Antibody variants against the pyrin domain of rat pyrin

The antibody Fv in this series covers a mostly helical surface on the pyrin domain of rat pyrin, where exposed aromatic and aliphatic side chains lie among lysines and glutamates, with short loops alongside. Every structure and every effect on binding described here comes from computation, not experiment.

Target sequence: MANTRVDHLLNTLEELLPYELEKFKFKLHTTSLEKGHSRIPLSLVKMARPIKLTRLLLTYYGEEYAVRLTLQILRATNQRQLAEELHKATGP

Starting design: VH: QVQLVQSGAEVKKPGASVKVSCKGSGYTFTDSYVHWVRQAPGQRLEWIGEILVLLDITKYNQKFKGRVTLTVDISASTAYMELSSLRSEDTAVYYCARTDVDSEYRPFDIWGQGTLVTVSS VL: DVVMTQSPLSLPVTPGEPASISCRSSQSLLHRNGINYLNWYLQKPGQSPQLLIYGASNRASGVPDRFSGSGSGTDFTLKISRVEAEDVGVYYCMQHLQYPVTFGQGTKVEIK

The predicted pose of the binder on its target:
């Protein structure tokens, strides 16, 4: 599918201004993770551009949790419009 | 009480380097950016760069390309700005300022007292 | 770089009278989230800058309500409804929507 969860995650992260992406990474590093998931090492996150960050999220968390975690972080960083758009695009 | 305390005034010769420190207290240092801004005599404020403390992510004003390095020592709650290859036009007061990551739209809400750097032959 | 232009650069005022400072940016500071990335700072004589207004119109904590900010996009105004002696200093606008962060030239407010 050309417009998969992967495409929607990438598009969402690409909409963040550089400053907003830094806040996203900050929350990604500090937020509580669901049971059974490992924290992405800071060394991998620090310089990641949206495409690499999308790959890291998918590698560590799989599509389903990567979307839920991204939604959680977008809401915590006051990106409610992007969160609503991602939620609608990837809905159950 | 939230504050930023900077190191003392410096006098340098052209071609030297200077390293200014900025110690934060009264808040969670790792939840912040530290910005560096300078003001030459009679001139406007000029942004040098910033560092997101926890992630060690830096952004520099391209005007200072290759001459400025921003670092942090988390255990000491201290940020550093090093400016190399000094010129007389680098004579200015250098300020640090913070932005709390969770304080939307309030960049530079707390400033250090400033550090005068004088570059003269 | 986004150029910030203030007017006037020098503003002598009589205590108790209003003052108004203009700031224009070379590009819109209005983000699609509805927020203007424009702040105002006051640098009192011999002091560090201090935040007055953020998001074009929101007063920072502890800032008297005689200070107000308005405007959107490229044109912004700081108003002081009744200037007091403690308000002297240099006022700067600043944009933080785009890197590098840039400041206006400053407006020196002084008592005549």
């Amino acid at each position: 599918m050309a417009n998969t969860r992967v495409d929607h995650l990438l598009n969402t992260l690409e909409e963040l201004l550089p400053y907003e992406l830094e806040k996203f990474k900050f929350k990604l590093h500090t937020t509580s993770l669901e049971k059974g998931h490992s924290r992405i090492p800071l060394s991998l996150v620090k310089m990641a551009r949206p495409i690499k960050l999308t790959r890291l999220l998918l590698t560590y968390y799989g599509e389903e949790y990567a979307v839920r975690l991204t939604l959680q972080i977008l809401r915590a960083t006051n990106q409610r419009q992007l969160a609503e758009e991602l939620h609608k695009a990837t809905g159950p | 009480q939230v504050q930023l305390v900077q190191s003392g005034a410096e006098v340098k010769k052209p071609g030297a380097s200077v390293k200014v420190s900025c110690k934060g207290s009264g808040y969670t240092f790792t939840d912040s950016y530290v910005h560096w801004v300078r003001q030459a005599p009679g001139q406007r404020l000029e942004w040098i760069g910033e560092i997101l403390v926890l992630l060690d992510i830096t952004k520099y004003n391209q005007k200072f390309k290759g001459r400025v390095t921003l670092t942090v020592d988390i255990s000491a709650s201290t940020a550093y700005m090093e400016l190399s290859s000094l010129r007389s036009e680098d004579t200015a007061v250098y300020y640090c300022a913070r932005t709390d990551v969770d304080s939307e739209y309030r960049p530079f809400d707390i400033w250090g007292q400033g550090t005068l750097v004088t570059v003269s032959s | 770089d986004v150029v910030m232009t203030q007017s006037p650069l020098s503003l002598p005022v009589t205590p108790g009278e209003p003052a108004s400072i203009s700031c224009r940016s070379s590009q819109s500071l209005l983000h699609r989230n509805g927020i203007n990335y424009l702040n105002w700072y006051l640098q009192k004589p011999g002091q560090s800058p201090q935040l007055l207004i953020y998001g074009a119109s929101n007063r920072a904590s502890g800032v008297p309500d005689r200070f107000s900010g308005s405007g959107s996009g490229t044109d912004f105004t700081l108003k002081i409804s009744r200037v007091e002696a403690e308000d002297v200093g240099v006022y700067y606008c600043m944009q933080h929507l785009q890197y590098p962060v840039t400041f206006g030239q400053g407006t020196k407010v002084e008592i005549k």

Binder residues are marked HC (heavy chain) or LC (light chain), and unmarked residues belong to the target. Numbering runs sequentially along each chain. At the start, the HC loops cover E22, F26 and their neighbors and reach K46 and N78, while LC CDR1 meets E15 and L17. Each mutant is built on and compared with the incumbent, the best design so far.

The first mutant, HC E104Q/LC N33E, is predicted to strengthen binding greatly. In CDR3, HC E104 only rests against N78, whereas glutamine, whose amide can donate as well as accept, adds a hydrogen bond. In CDR1, LC N33 has no steady partner, but glutamate lies against R80 and hydrogen-bonds to the backbone of R80 and Q81. Neighboring LC R32 also gains contacts with Q79 and L82. Both swaps engage the same stretch of the target, and this mutant cannot divide the credit. It becomes the incumbent.

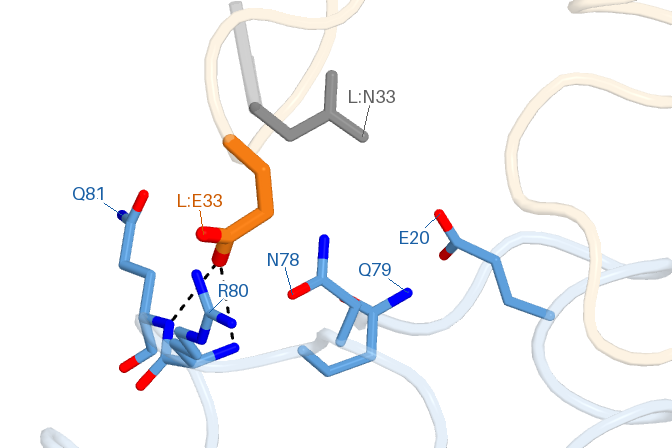
LC N33E beside target E20, N78, Q79, R80 and Q81, with the old side chain gray, the new one orange and target residues blue. In every panel, a dashed line is a polar contact in that particular model; only those that persist from model to model count as bonds in the text.

HC T30M/LC L97I is computed to be unfavorable. Before and after, HC position 30 in CDR1 only grazes F26, and LC position 97 in CDR3 only grazes L17 and Y19. Elsewhere, LC Y37 and LC Y99 lose their hold on Y19, which may outweigh gains such as a salt bridge from LC E33 to R80. Neither swap is kept.

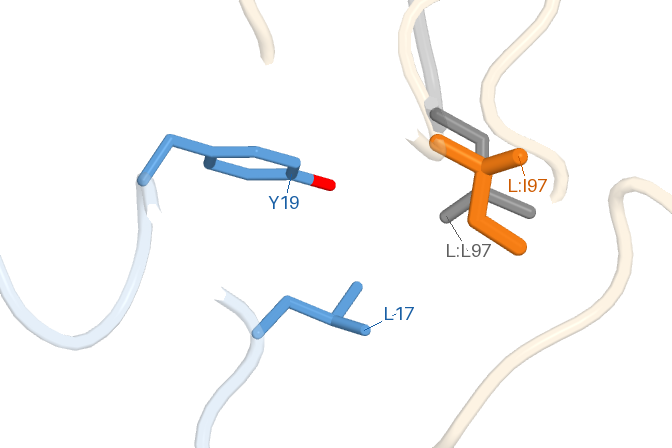
LC L97I with target L17 and Y19.

LC H96S, in CDR3, is predicted to stabilize the complex. Histidine and serine both just brush Y19, so direct contact does not explain the gain. LC E33 acquires a salt bridge with R80, perhaps because the smaller residue lets nearby loops settle differently. The serine is carried forward.

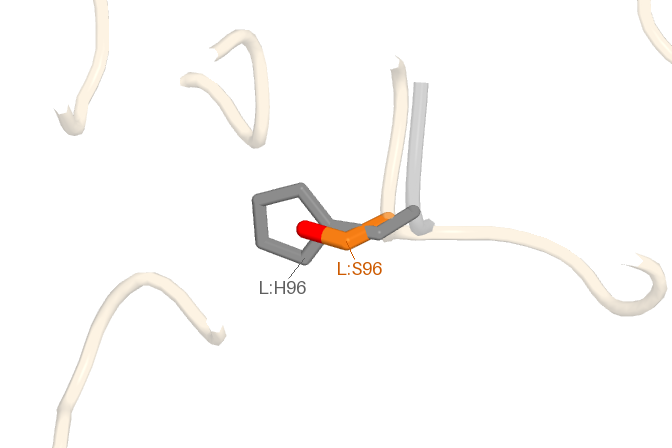
LC H96S, with no target residue near enough to draw.

With HC S103E, binding is predicted to weaken sharply. The backbone of this CDR3 serine hydrogen-bonds to K23, while glutamate finds no lasting partner. HC Q104 also turns from N78 to K23, and HC R106 leaves Y19, suggesting that the longer, charged side chain rearranges the loop. The incumbent stands.

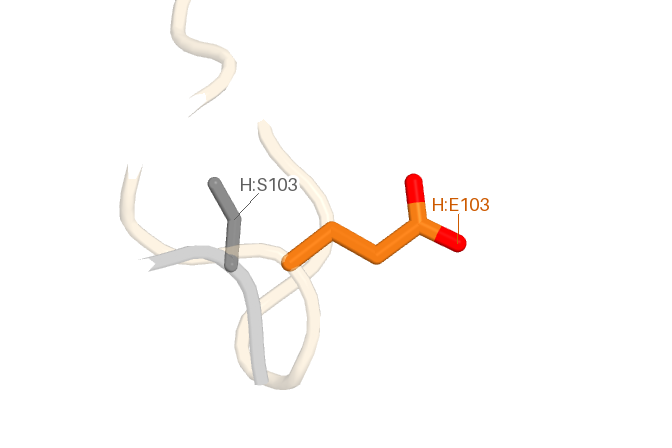
HC S103E, with no target residue near enough to draw.

HC V101L, in the same loop, is computed to be highly unfavorable. Valine sits against F26, and leucine touches both F26 and K23. However, HC D102 loses its salt bridge to K27, HC L52 leaves F26 and HC L54 leaves H29. One extra carbon apparently displaces neighbors in a snug site, so valine stays.

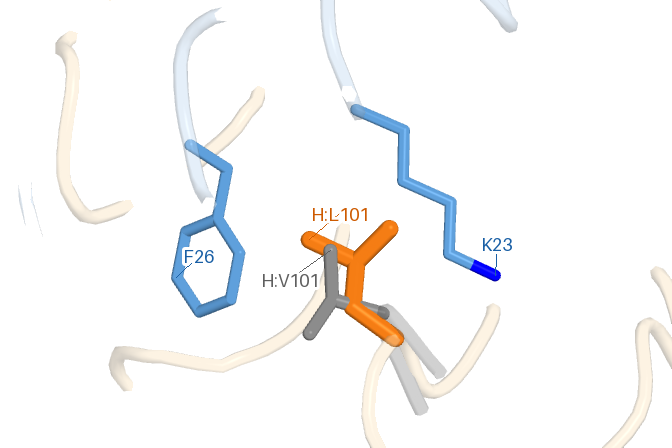
HC V101L with target K23 and F26.

HC D102E/Q104E is predicted to destabilize the complex severely. The longer acid at HC 102 keeps the K27 salt bridge and also touches F26, but glutamate at HC 104 loses N78 altogether. Contacts with Y19 from HC R106 and LC Y37 disappear too. Losing the amide is a plausible cause, although the paired swaps leave that unproven. Both are dropped.

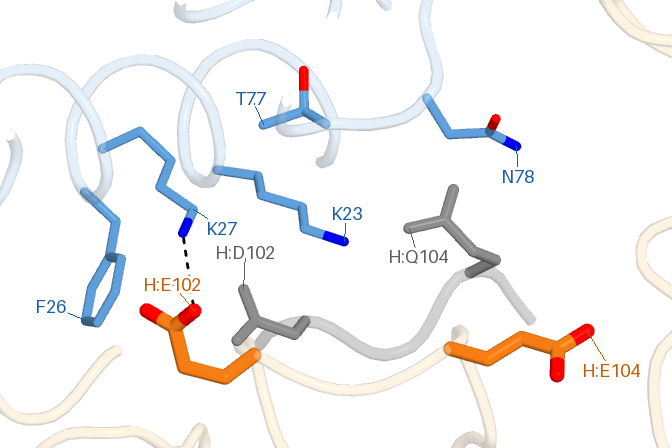
HC D102E/Q104E with target K23, F26, K27, T77 and N78.

HC Q104H is predicted to weaken binding greatly. Histidine hydrogen-bonds to K23 instead of N78, and HC CDR2 loses contacts with F26, H29 and K46. This single swap suggests that glutamine's flexible reach and amide suit N78, and that a bond to another partner is no substitute. Glutamine remains.

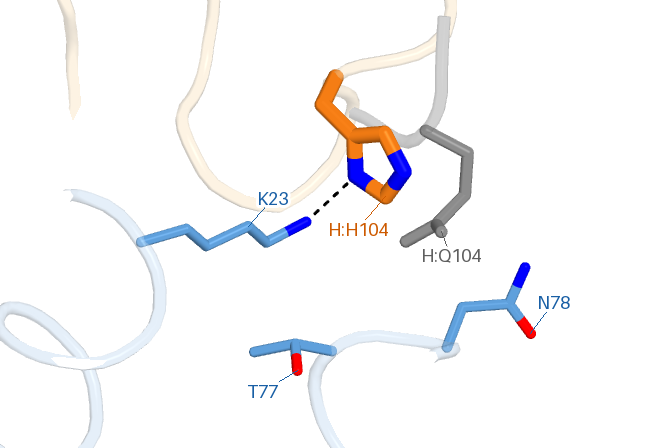
HC Q104H with target K23, T77 and N78.

HC Y33H, in CDR1, leaves predicted binding about the same. Either ring can donate a hydrogen bond to a carboxylate, and both bond to E22, which probably explains the tolerance. The salt bridge between LC E33 and R80 lapses without evident cost. The incumbent keeps its tyrosine.

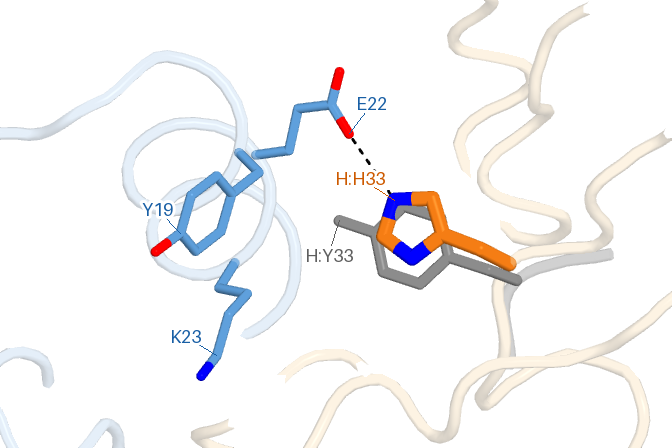
HC Y33H with target Y19, E22 and K23.

LC Y99I is predicted to destabilize the complex. This CDR3 tyrosine lies against P18 and Y19, whereas isoleucine holds neither. A broad aromatic face pairs well with proline and tyrosine rings, and a shorter, branched side chain probably cannot span the gap. The swap is set aside.

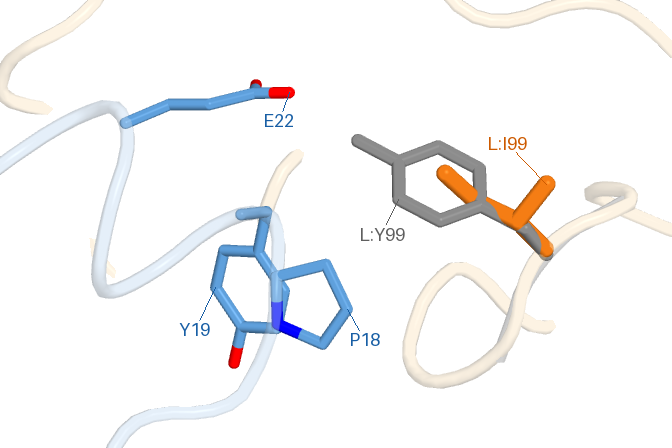
LC Y99I with target P18, Y19 and E22.

HC D31K, in CDR1, is computed to be slightly favorable. Aspartate and lysine both lean on F26, and no new contact accounts for the difference. Lysine's longer hydrocarbon stem may simply be a better neighbor for the ring. It joins the incumbent.

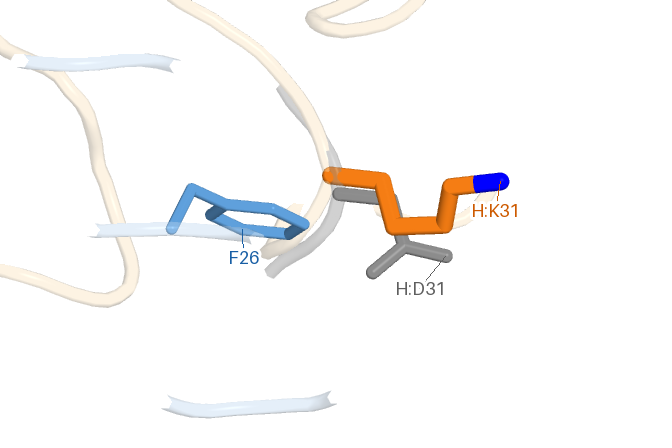
HC D31K with target F26.

For LC S96A, the computed effect is neutral. Alanine gives up serine's faint contact with Y19. Elsewhere, hydrogen bonds to Y19, K23 and N78 vanish, while HC Y33 meets Y19 and LC H31 bonds to E20. Taken with the earlier histidine, this suggests that small size matters more here than a hydroxyl. Serine is retained.

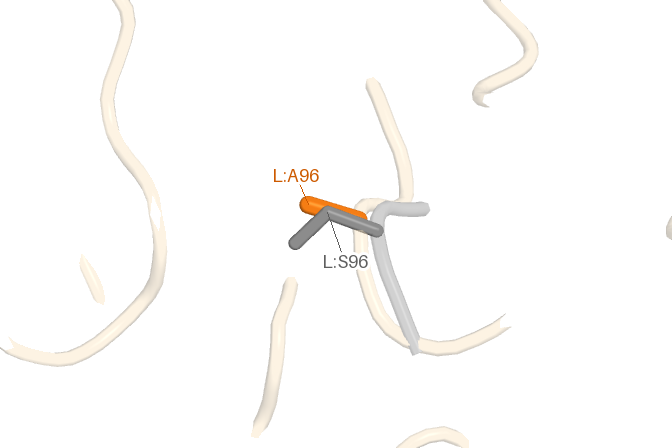
LC S96A, with no target residue near enough to draw.

HC K31R makes little difference to predicted binding. Arginine rests on F26 as lysine does, consistent with a long stem being useful, but it also brings its positive charge close to that of K27. Lysine stays.

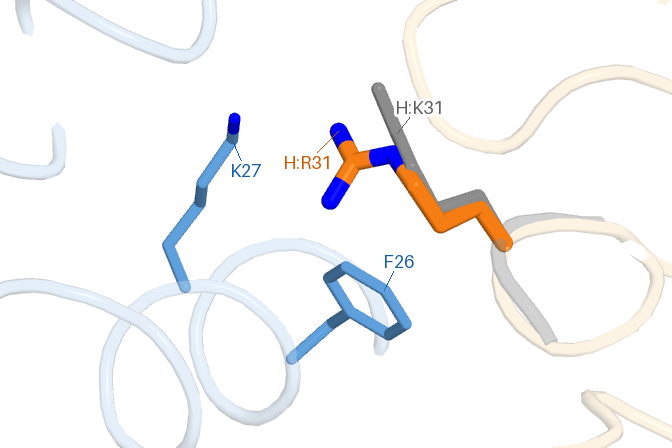
HC K31R with target F26 and K27.

LC E33D is predicted to weaken binding markedly. Glutamate bonds to the backbone of R80 and Q81 and pairs with the charge of R80; aspartate does neither and merely skims N78. LC R32 also loses Q79 and Q81. Since the charge is unchanged, the likely problem is reach, with the acid falling one methylene short. The incumbent is unchanged.

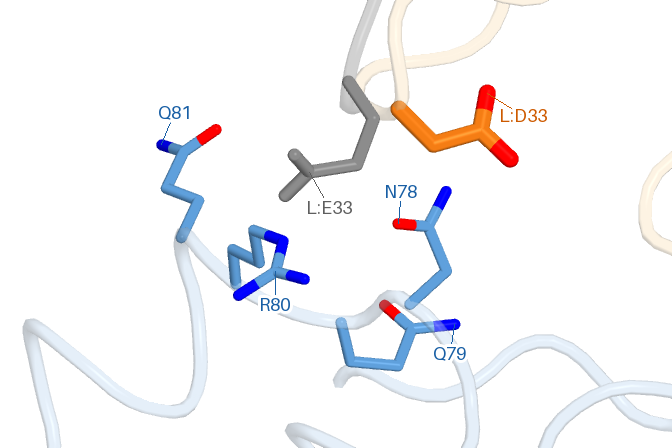
LC E33D with target N78, Q79, R80 and Q81.

HC L55W is computed to be strongly unfavorable, though the mutant cannot be placed reliably on the target. The CDR2 leucine nestles among K25, F26 and L42. Tryptophan may be too bulky for that space, but there are no trustworthy new contacts to confirm this. Leucine is kept.

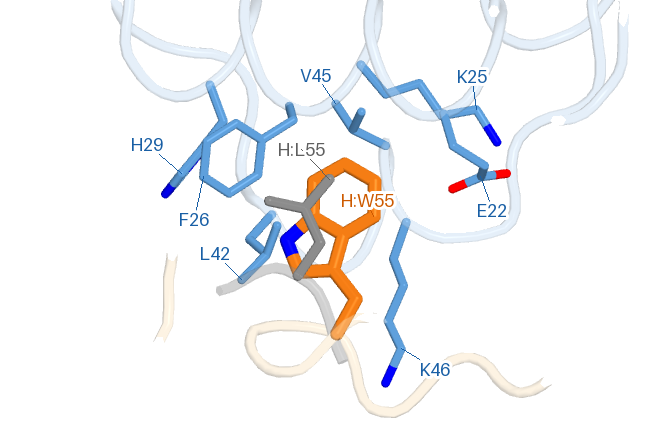
HC L55W with target E22, K25, F26, H29, L42, V45 and K46.

With HC T30V, predicted stability is essentially unchanged. Threonine and valine have similar shapes, and both only skirt F26. New contacts elsewhere, including a salt bridge from HC K59 to E22, bring no clear advantage, so threonine stays.

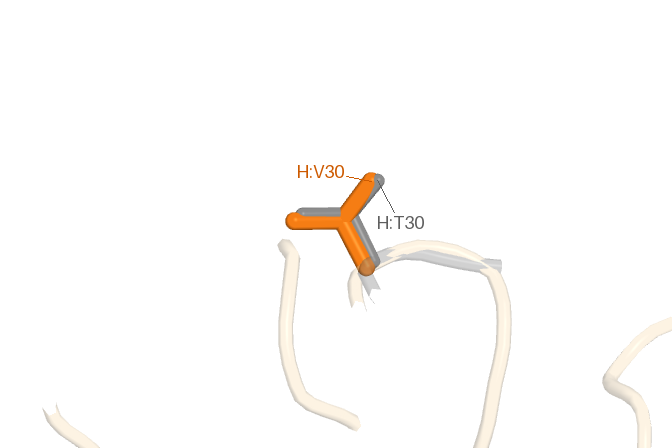
HC T30V, with no target residue near enough to draw.

HC D56G/LC Y99L is predicted to weaken binding. In CDR2, HC D56 holds K46 through a salt bridge and a backbone hydrogen bond, while glycine hardly reaches it. Leucine at LC 99 loses P18 and Y19, as isoleucine does. Either loss could be responsible, and neither swap is adopted.

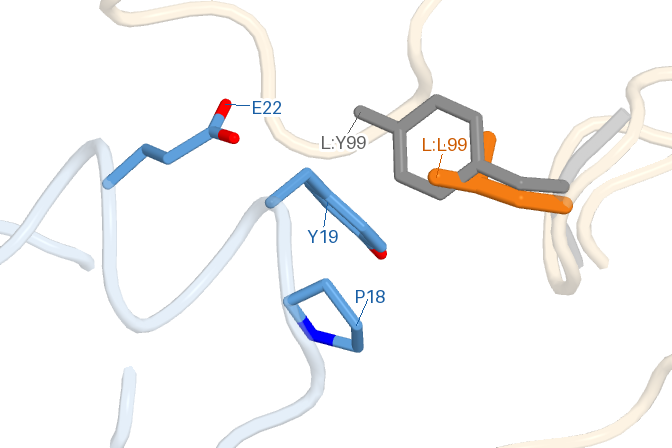
LC Y99L with target P18, Y19 and E22.

The best design overall carries HC D31K/E104Q and LC N33E/H96S. It is predicted to bind far more strongly than the start, and its interface is modelled with confidence.

Final design: VH: QVQLVQSGAEVKKPGASVKVSCKGSGYTFTKSYVHWVRQAPGQRLEWIGEILVLLDITKYNQKFKGRVTLTVDISASTAYMELSSLRSEDTAVYYCARTDVDSQYRPFDIWGQGTLVTVSS VL: DVVMTQSPLSLPVTPGEPASISCRSSQSLLHREGINYLNWYLQKPGQSPQLLIYGASNRASGVPDRFSGSGSGTDFTLKISRVEAEDVGVYYCMQSLQYPVTFGQGTKVEIK

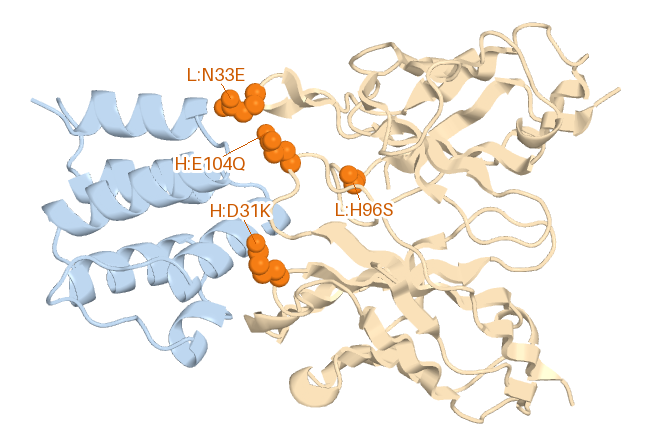
The whole final complex, with the target pale blue, the binder pale orange and side chains that differ from the start as orange spheres.

The predictions favor a binder that surrounds F26 with modestly sized hydrophobic side chains: leucines at HC 52, 54 and 55 and valine at HC 101. P18 and Y19 favor an aromatic ring at LC 99, with LC Y37 and HC R106 also meeting Y19. The stretch from N78 to Q81 calls for polar groups with enough reach, namely glutamine at HC 104 and glutamate at LC 33, supported by LC R32. Aspartates at HC 56 and 102 pair with K46 and K27, though neither is tested alone, and tyrosine or histidine at HC 33 serves E22. A small residue is preferred at LC 96 and, slightly, a long basic one at HC 31.

The swaps to avoid, by these predictions, add bulk at HC 55 or 101, put glutamate at HC 103, replace the amide at HC 104, shorten the acid at LC 33 or trade the ring at LC 99 for an aliphatic chain.